Designing a minibinder for N-acetylmuramoyl-L-alanine amidase

Target amidase: MPRDIDKIIIHCSATPEGRDVKTSEIKRWHTEERKWRDIGYHFVVELDGSIHKGRSVGTSGAHCVGENHNIGICYVGGVDKDMNPKDTRTPQQKESLIDLIQDIMEEYPDIKVYGHRDFADKPCPSYDAKEEYREISNPIVHL

Starting binder: QPRRLTPAELDAMEELFGDAAGVVLPDISVSRVVAALYRNADYYDNPDASPRLRRWGRRAREQAERLERR

This is the structural model for those sequences.
């Protein structure tokens, strides 16, 4: 059965501002400690804005109850040094999130963007992703 | 040395904060986690917070209380 992908769901790692957590650390946590078969997110955006592939988009993730068939993107951060929810996105992460969403929209032109908070009682991803990306559109790419 | 979260407590903290929070939580003492949970509970205990965030704040307080009793 084909997966019915119609949403991007933005998450944060809920790790302290400035803590340079790498995708491999999250994957190790999910696979070795949580005993999942793979990292739960499809993409991770690290503090420097680099975009890392996680679980294949061809498979369901483990990132949002009821929505795991949809695409999960995690940015590193989302709390301050005292674990208070905060939009900690670096300028590079903000640019990369837009670029990644637009790249996905080339494959899924009608996809809509949400935050984890739109489906769960939690502050994740520490900003209103649904509102921020409400009018995002797929750019016309000239080759 | 300071008490650390058990695996079950880590699961509960990840339910509150997110599935990757376990990358840092094992390195944080329970007393520091409890302090953070109470600060969050107090912050969202207000009429201007959304119903979802007020509920999250109550869950944070409940988790802090559970951690203090262990």
């Amino acid at each position: 059965m084909p997966r019915d992908i119609d949403k991007i769901i933005i998450h944060c790692s809920a790790t302290p501002e400035g803590r340079d957590v790498k995708t491999s650390e999250i994957k190790r946590w999910h696979t070795e400690e949580r005993k999942w078969r793979d990292i739960g997110y499809h993409f991770v955006v690290e503090l420097d804005g680099s975009i890392h592939k996680g679980r294949s988009v061809g498979t369901s993730g483990a990132h949002c109850v009821g929505e795991n068939h949809n695409i999960g993107i995690c940015y590193v951060g989302g709390v301050d040094k005292d674990m208070n929810p905060k939009d900690t996105r670096t300028p590079q992460q903000k640019e990369s999130l837009i670029d990644l969403i637009q790249d996905i929209m080339e494959e899924y032109p009608d996809i809509k963007v949400y935050g984890h908070r739109d489906f769960a009682d939690k502050p994740c991803p520490s900003y209103d992703a649904k509102e921020e990306y409400r009018e995002i559109s797929n750019p016309i790419v000239h080759l | 040395q300071p008490r650390r979260l058990t695996p079950a407590e880590l699961d509960a903290m990840e339910e509150l904060f997110g599935d990757a929070a376990g990358v840092v939580l094992p390195d944080i003492s329970v007393s520091r986690v409890v302090a953070a949970l109470y600060r969050n509970a107090d912050y969202y205990d207000n009429p201007d917070a959304s119903p979802r965030l007020r509920r999250w704040g109550r869950r944070a307080r409940e988790q802090a209380e559970r951690l203090e009793r262990r």

The site spans target helix residues including W29, H30 and R34, and loops including S13 to P16, D82 to P85 and A120 to P123. All structures are computed, and binding changes express a model's prediction for each interface, not a measurement. Each variant mutates the incumbent, the best binder so far, which stays unless beaten.

1. Q: Is predicted binding gained or reduced with W to R at position 56? A: Greatly reduced. In helix 4, the binder's W56 rests against target D121, K122 and P123. With arginine the model cannot place the binder reliably, suggesting that this loop needs a broad ring against it.

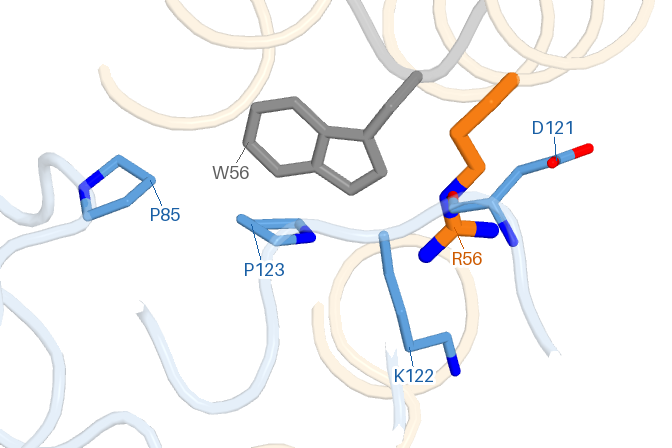
W to R at position 56 beside target D121, K122 and P123, with the old side chain gray, the new orange and target residues blue. These views use one predicted model apiece and draw its polar contacts as dashes; the discussion ignores those that don't recur across predictions.

2. Q: Does R to K at position 39 make a better predicted binder? A: No, it is about the same. In helix 3, arginine hydrogen-bonds to the backbone of target D82, while lysine only grazes target N84. That bond appears dispensable.

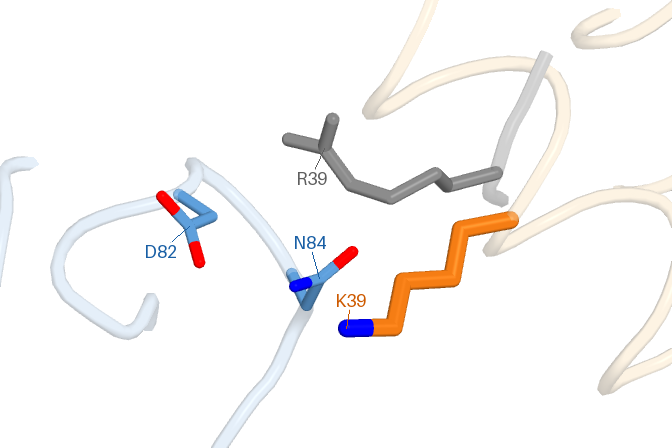
R to K at position 39, with target D82 and N84.

3. Q: Could you check whether R to Q at position 39 is predicted to beat the incumbent? A: They are on par. Glutamine trades the bond to target D82 for packing against target N84, so positive charge seems optional here.

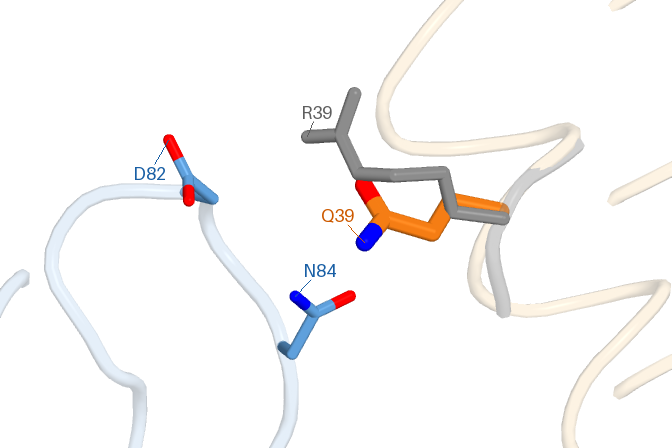
R to Q at position 39, with target D82 and N84.

4. Q: Is the target predicted to be held more firmly with E to K at position 14? A: No, far less firmly. In helix 1, glutamate hydrogen-bonds to target W29 and forms a salt bridge with target R34. Lysine yields no dependable binding arrangement, plausibly because it brings like charges together.

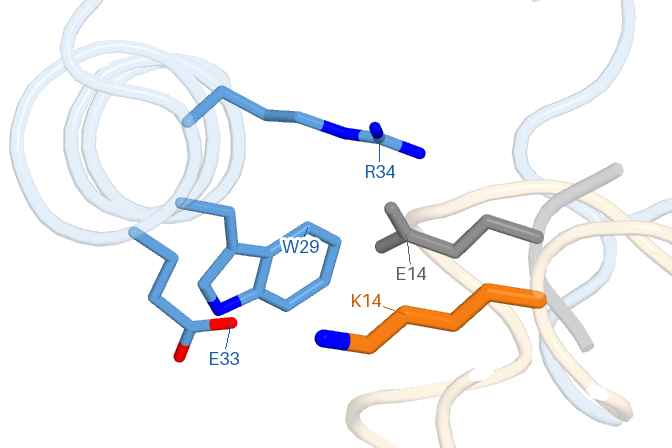
E to K at position 14, with target W29, E33 and R34.

5. Q: Does modelled binding rise or fall with D to E at position 19? A: It falls sharply. This loop aspartate pairs with target R34, touches target W36 and makes a backbone hydrogen bond with target H30. Glutamate keeps the charge, yet its placement is uncertain; the extra length probably fits poorly.

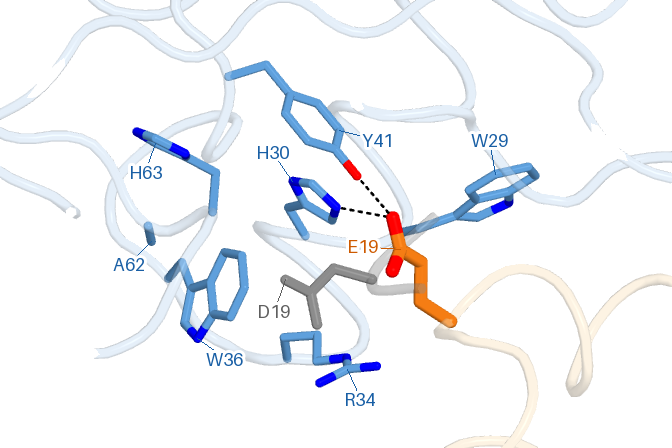
D to E at position 19, with target H30, R34 and W36.

6. Q: Does L to S at position 16 improve the binder in the model? A: No, it worsens it. Both residues merely brush target K122, but binder D19 loses its salt bridge to target R34. Leucine may help hold the end of helix 1 in position.

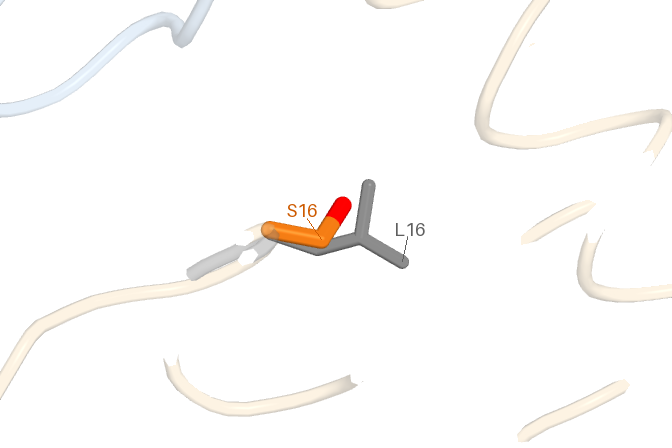
L to S at position 16, with no target residue near enough to draw.

7. Q: Is the variant with F to Y at position 17 a better predicted binder than the incumbent? A: Yes, and it becomes the incumbent. In helix 1, phenylalanine lies against target A14 and M83. Tyrosine keeps the M83 contact, reaches target V79 and hydrogen-bonds to the M83 backbone. Its hydroxyl probably adds a polar anchor without sacrificing the ring.

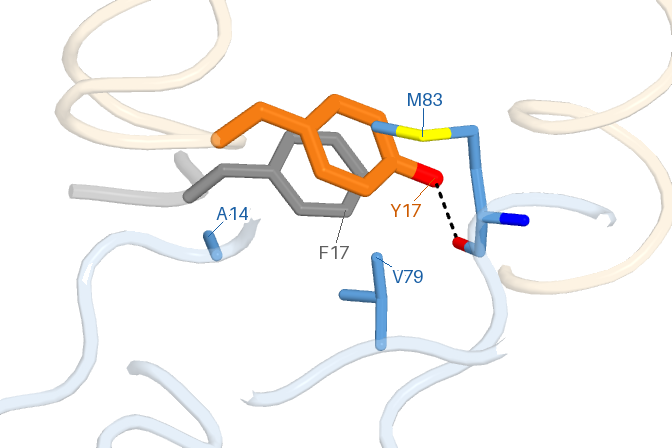
F to Y at position 17, with target A14, V79 and M83.

8. Q: Does R to M at position 52 leave the target more firmly bound in the prediction? A: No, less firmly. In helix 4, arginine forms a salt bridge with target D121. Methionine nestles against target R117, D121 and K122, but packing apparently cannot replace the charge pair.

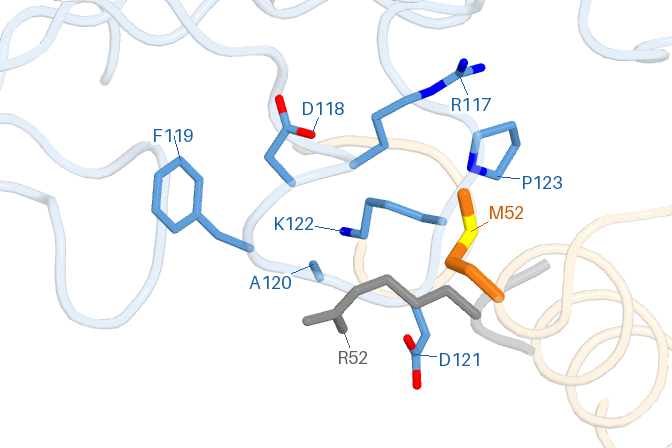
R to M at position 52, with target R117 to P123.

9. Q: Is computed binding gained or reduced with S to E at position 31? A: Neither; it is essentially unchanged. Neither residue makes lasting target contact from this spot in helix 3, which likely explains the tolerance.

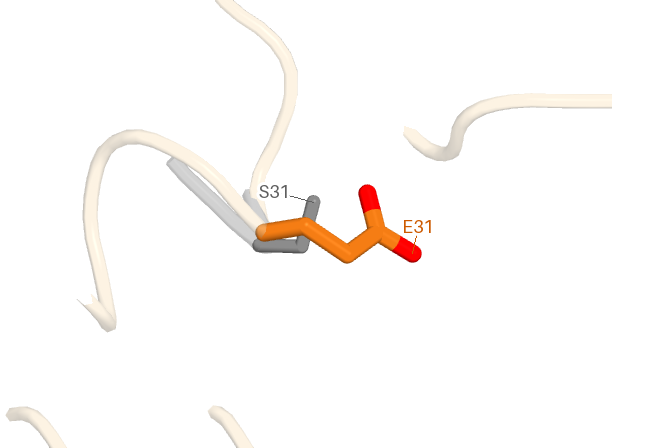
S to E at position 31, with no target residue near enough to draw.

10. Q: Does G to T at position 22 give a better predicted binder? A: No, a much worse one. In helix 2, glycine skims target W29. Threonine packs against that ring, while binder E14 stops doing so. A branched side chain may crowd this close approach.

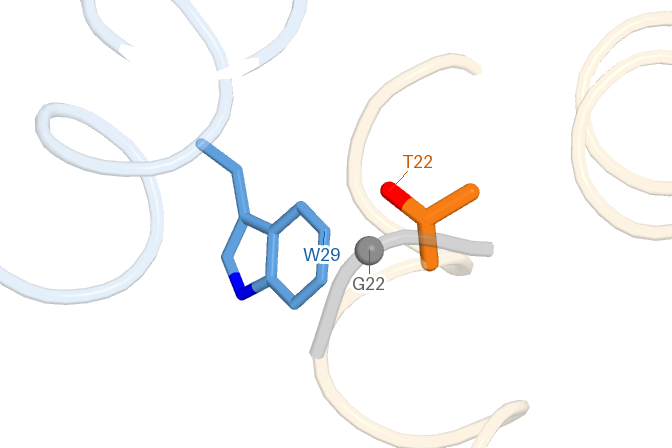
G to T at position 22, with target W29.

11. Q: Would you expect P to K at position 26 to outperform the incumbent in the model? A: Yes, and this variant takes over, retaining Y17. The incumbent's proline in helix 2 has no consistent target contact, whereas lysine lies against target W29. Binder L10 also gains contact with W29, and binder L25 with target M83. Lysine's long chain suits an aromatic face, and removing proline may relax the helix.

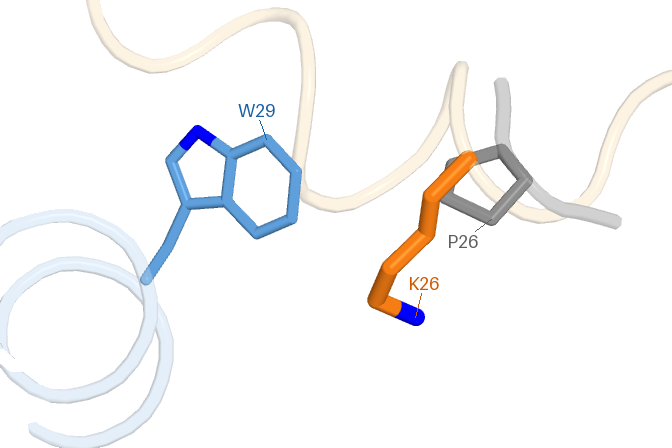
P to K at position 26, with target W29.

12. Q: Is a firmer hold predicted with D to G at position 19? A: No, a weaker one. Glycine loses the backbone bond with target H30 and the packing on target W36, only grazing target C12, S13, Y41 and C124. Since glutamate also does poorly, aspartate's particular size and shape seem important.

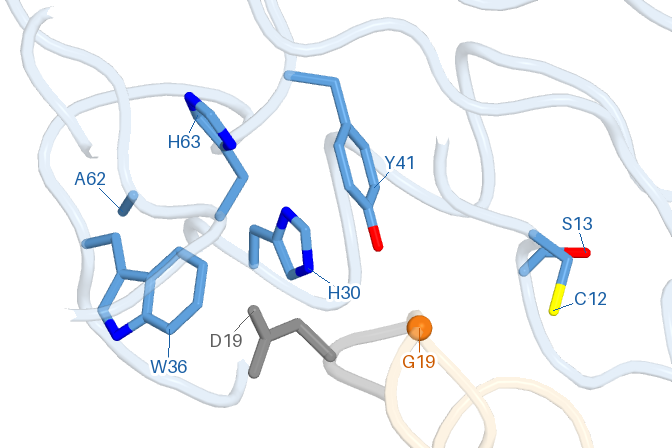
D to G at position 19, with target S13, H30, W36 and Y41.

13. Q: Does predicted binding rise or fall with R to K at position 59? A: Neither, to any real extent. In helix 4, arginine's hydrogen bond to the backbone of target D121 gives way to a lysine salt bridge with the same residue, apparently an even trade.

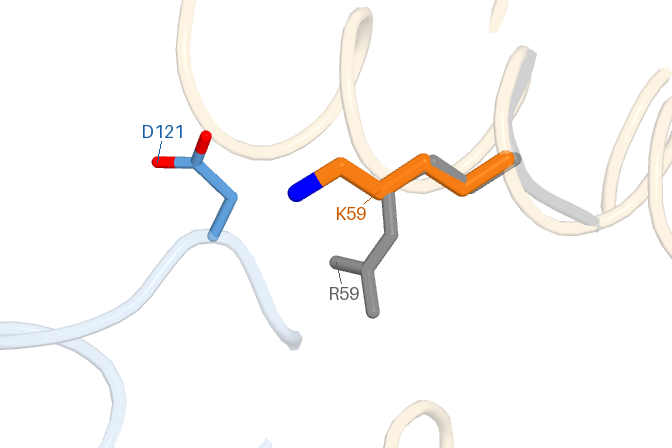
R to K at position 59, with target D121.

14. Q: Does D to R at position 48 make a better binder in the model? A: No, it is much the same. This loop position has no persistent target contact with either residue, so the charge reversal probably goes unfelt.

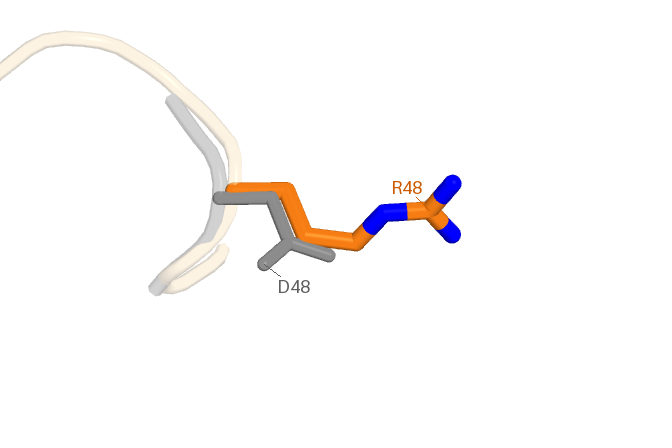
D to R at position 48, with no target residue near enough to draw.

15. Q: Could you check whether R to W at position 52 improves on the incumbent's predicted binding? A: It gives a poorer binder. Tryptophan covers target R117, D121, K122 and P123, but forfeits the D121 salt bridge and hydrogen bonds to the backbones of target R117 and D118. As with methionine, a largely nonpolar surface seems a poor substitute.

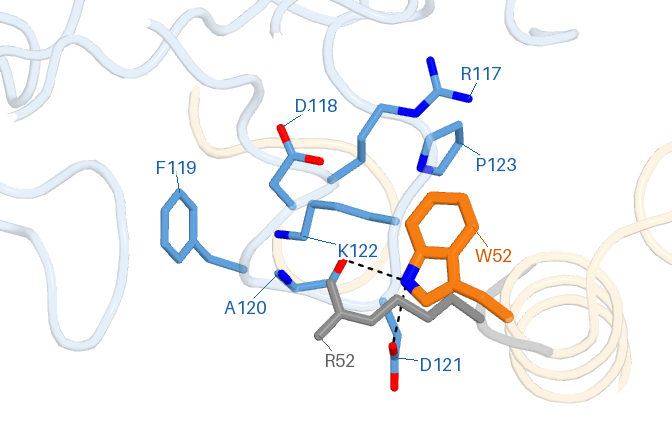
R to W at position 52, with target R117 to P123.

16. Q: Is the target expected to be bound more firmly with R to L at position 39? A: No, far less firmly. Leucine drops the bond to target D82 and scarcely reaches target N84, while binder R52 loses its bonds to target R117 and D118. Lysine and glutamine also lack the D82 bond, so its loss cannot explain the drop; this position may need polarity.

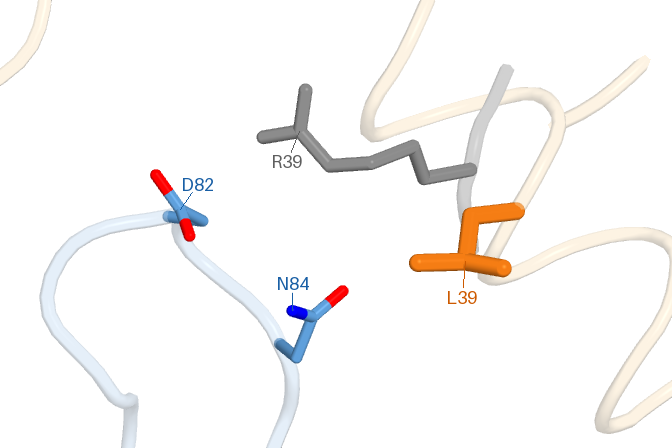
R to L at position 39, with target D82 and N84.

17. Q: Is predicted binding gained or reduced with N to S at position 40? A: Reduced. In helix 3, asparagine hydrogen-bonds to the backbone of target M83. The shorter serine bonds to target N84 instead, apparently a less useful connection.

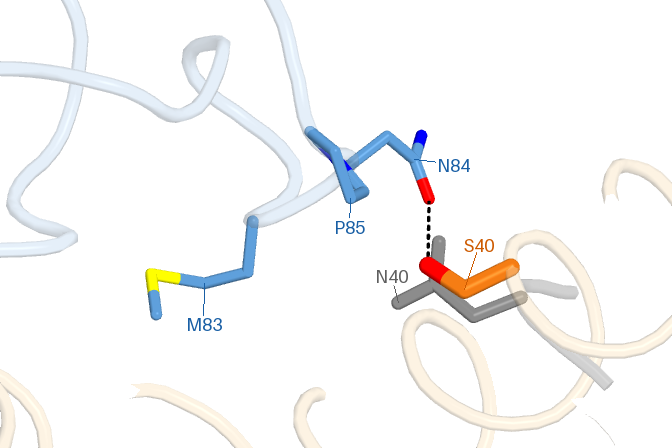
N to S at position 40, with target M83, N84 and P85.

18. Q: Does A to E at position 20 make a better predicted binder? A: No, a worse one. In helix 2, alanine tucks against target S13 and I26. Glutamate adds hydrogen bonds to target H30 and Y41, but backbone bonds from binder D19 to target H30 and binder A21 to target S13 disappear. The larger residue probably displaces its neighbours.

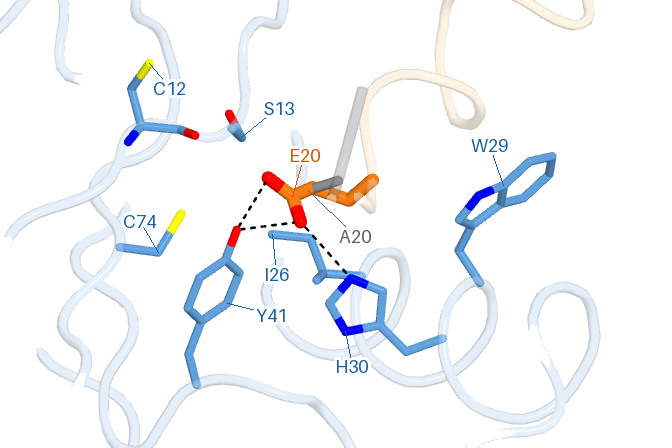
A to E at position 20, with target S13, I26, H30 and Y41.

19. Q: Is the variant with N to L at position 40 a better predicted binder than the incumbent? A: No, a poorer one. Leucine leans on target N84 and P85 but, like serine, lacks the bond to the target M83 backbone, suggesting that this bond matters.

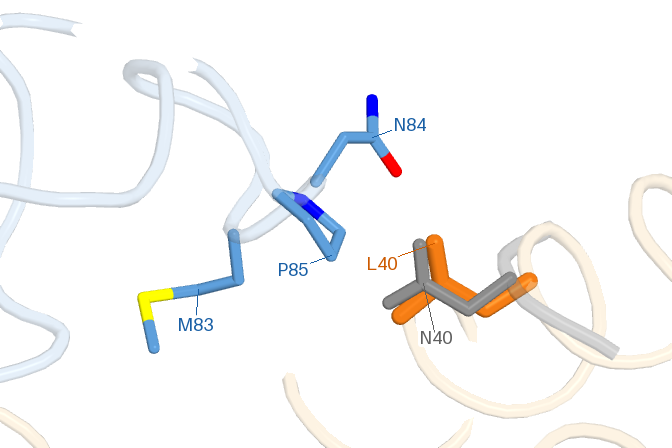
N to L at position 40, with target M83, N84 and P85.

The best design carries F to Y at position 17 and P to K at position 26. Its interface is modelled with confidence, and it is predicted to bind far better than the starting binder.

Final binder: QPRRLTPAELDAMEELYGDAAGVVLKDISVSRVVAALYRNADYYDNPDASPRLRRWGRRAREQAERLERR

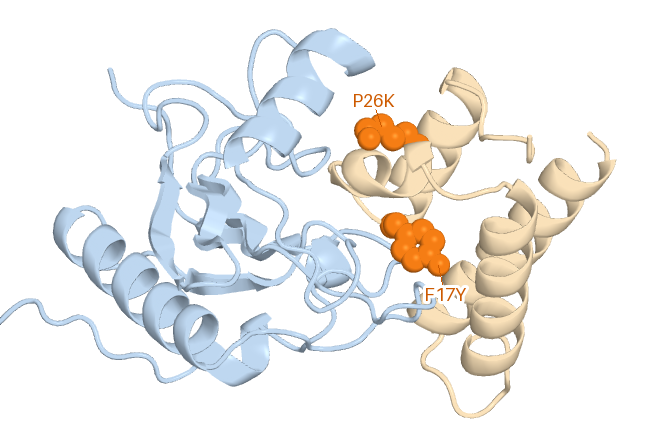
The whole final complex, with the target pale blue, the binder pale orange and side chains that differ from the start as orange spheres.

Around target W29, H30 and R34, the predictions favor an acidic binder E14, a short D19 and a long K26, with small residues at positions 20 and 22 and leucine kept at 16. Binder V23 and V24 supply further nonpolar packing, though neither is tested. Near target M83, the predictions favor Y17 and N40, both hydrogen-bonding to its backbone, and a polar residue at 39. Against target D121 to P123, they favor the ring of W56 and the charge of R52, with arginine or lysine at 59. Positions 31 and 48 tolerate the changes tried.

The predictions argue against a positive charge at 14, resizing D19, enlarging 20 or 22, replacing the ring at 56 with arginine, and putting hydrophobic residues at 39, 40 or 52. Added contacts do not reliably help, especially when they cost existing backbone hydrogen bonds.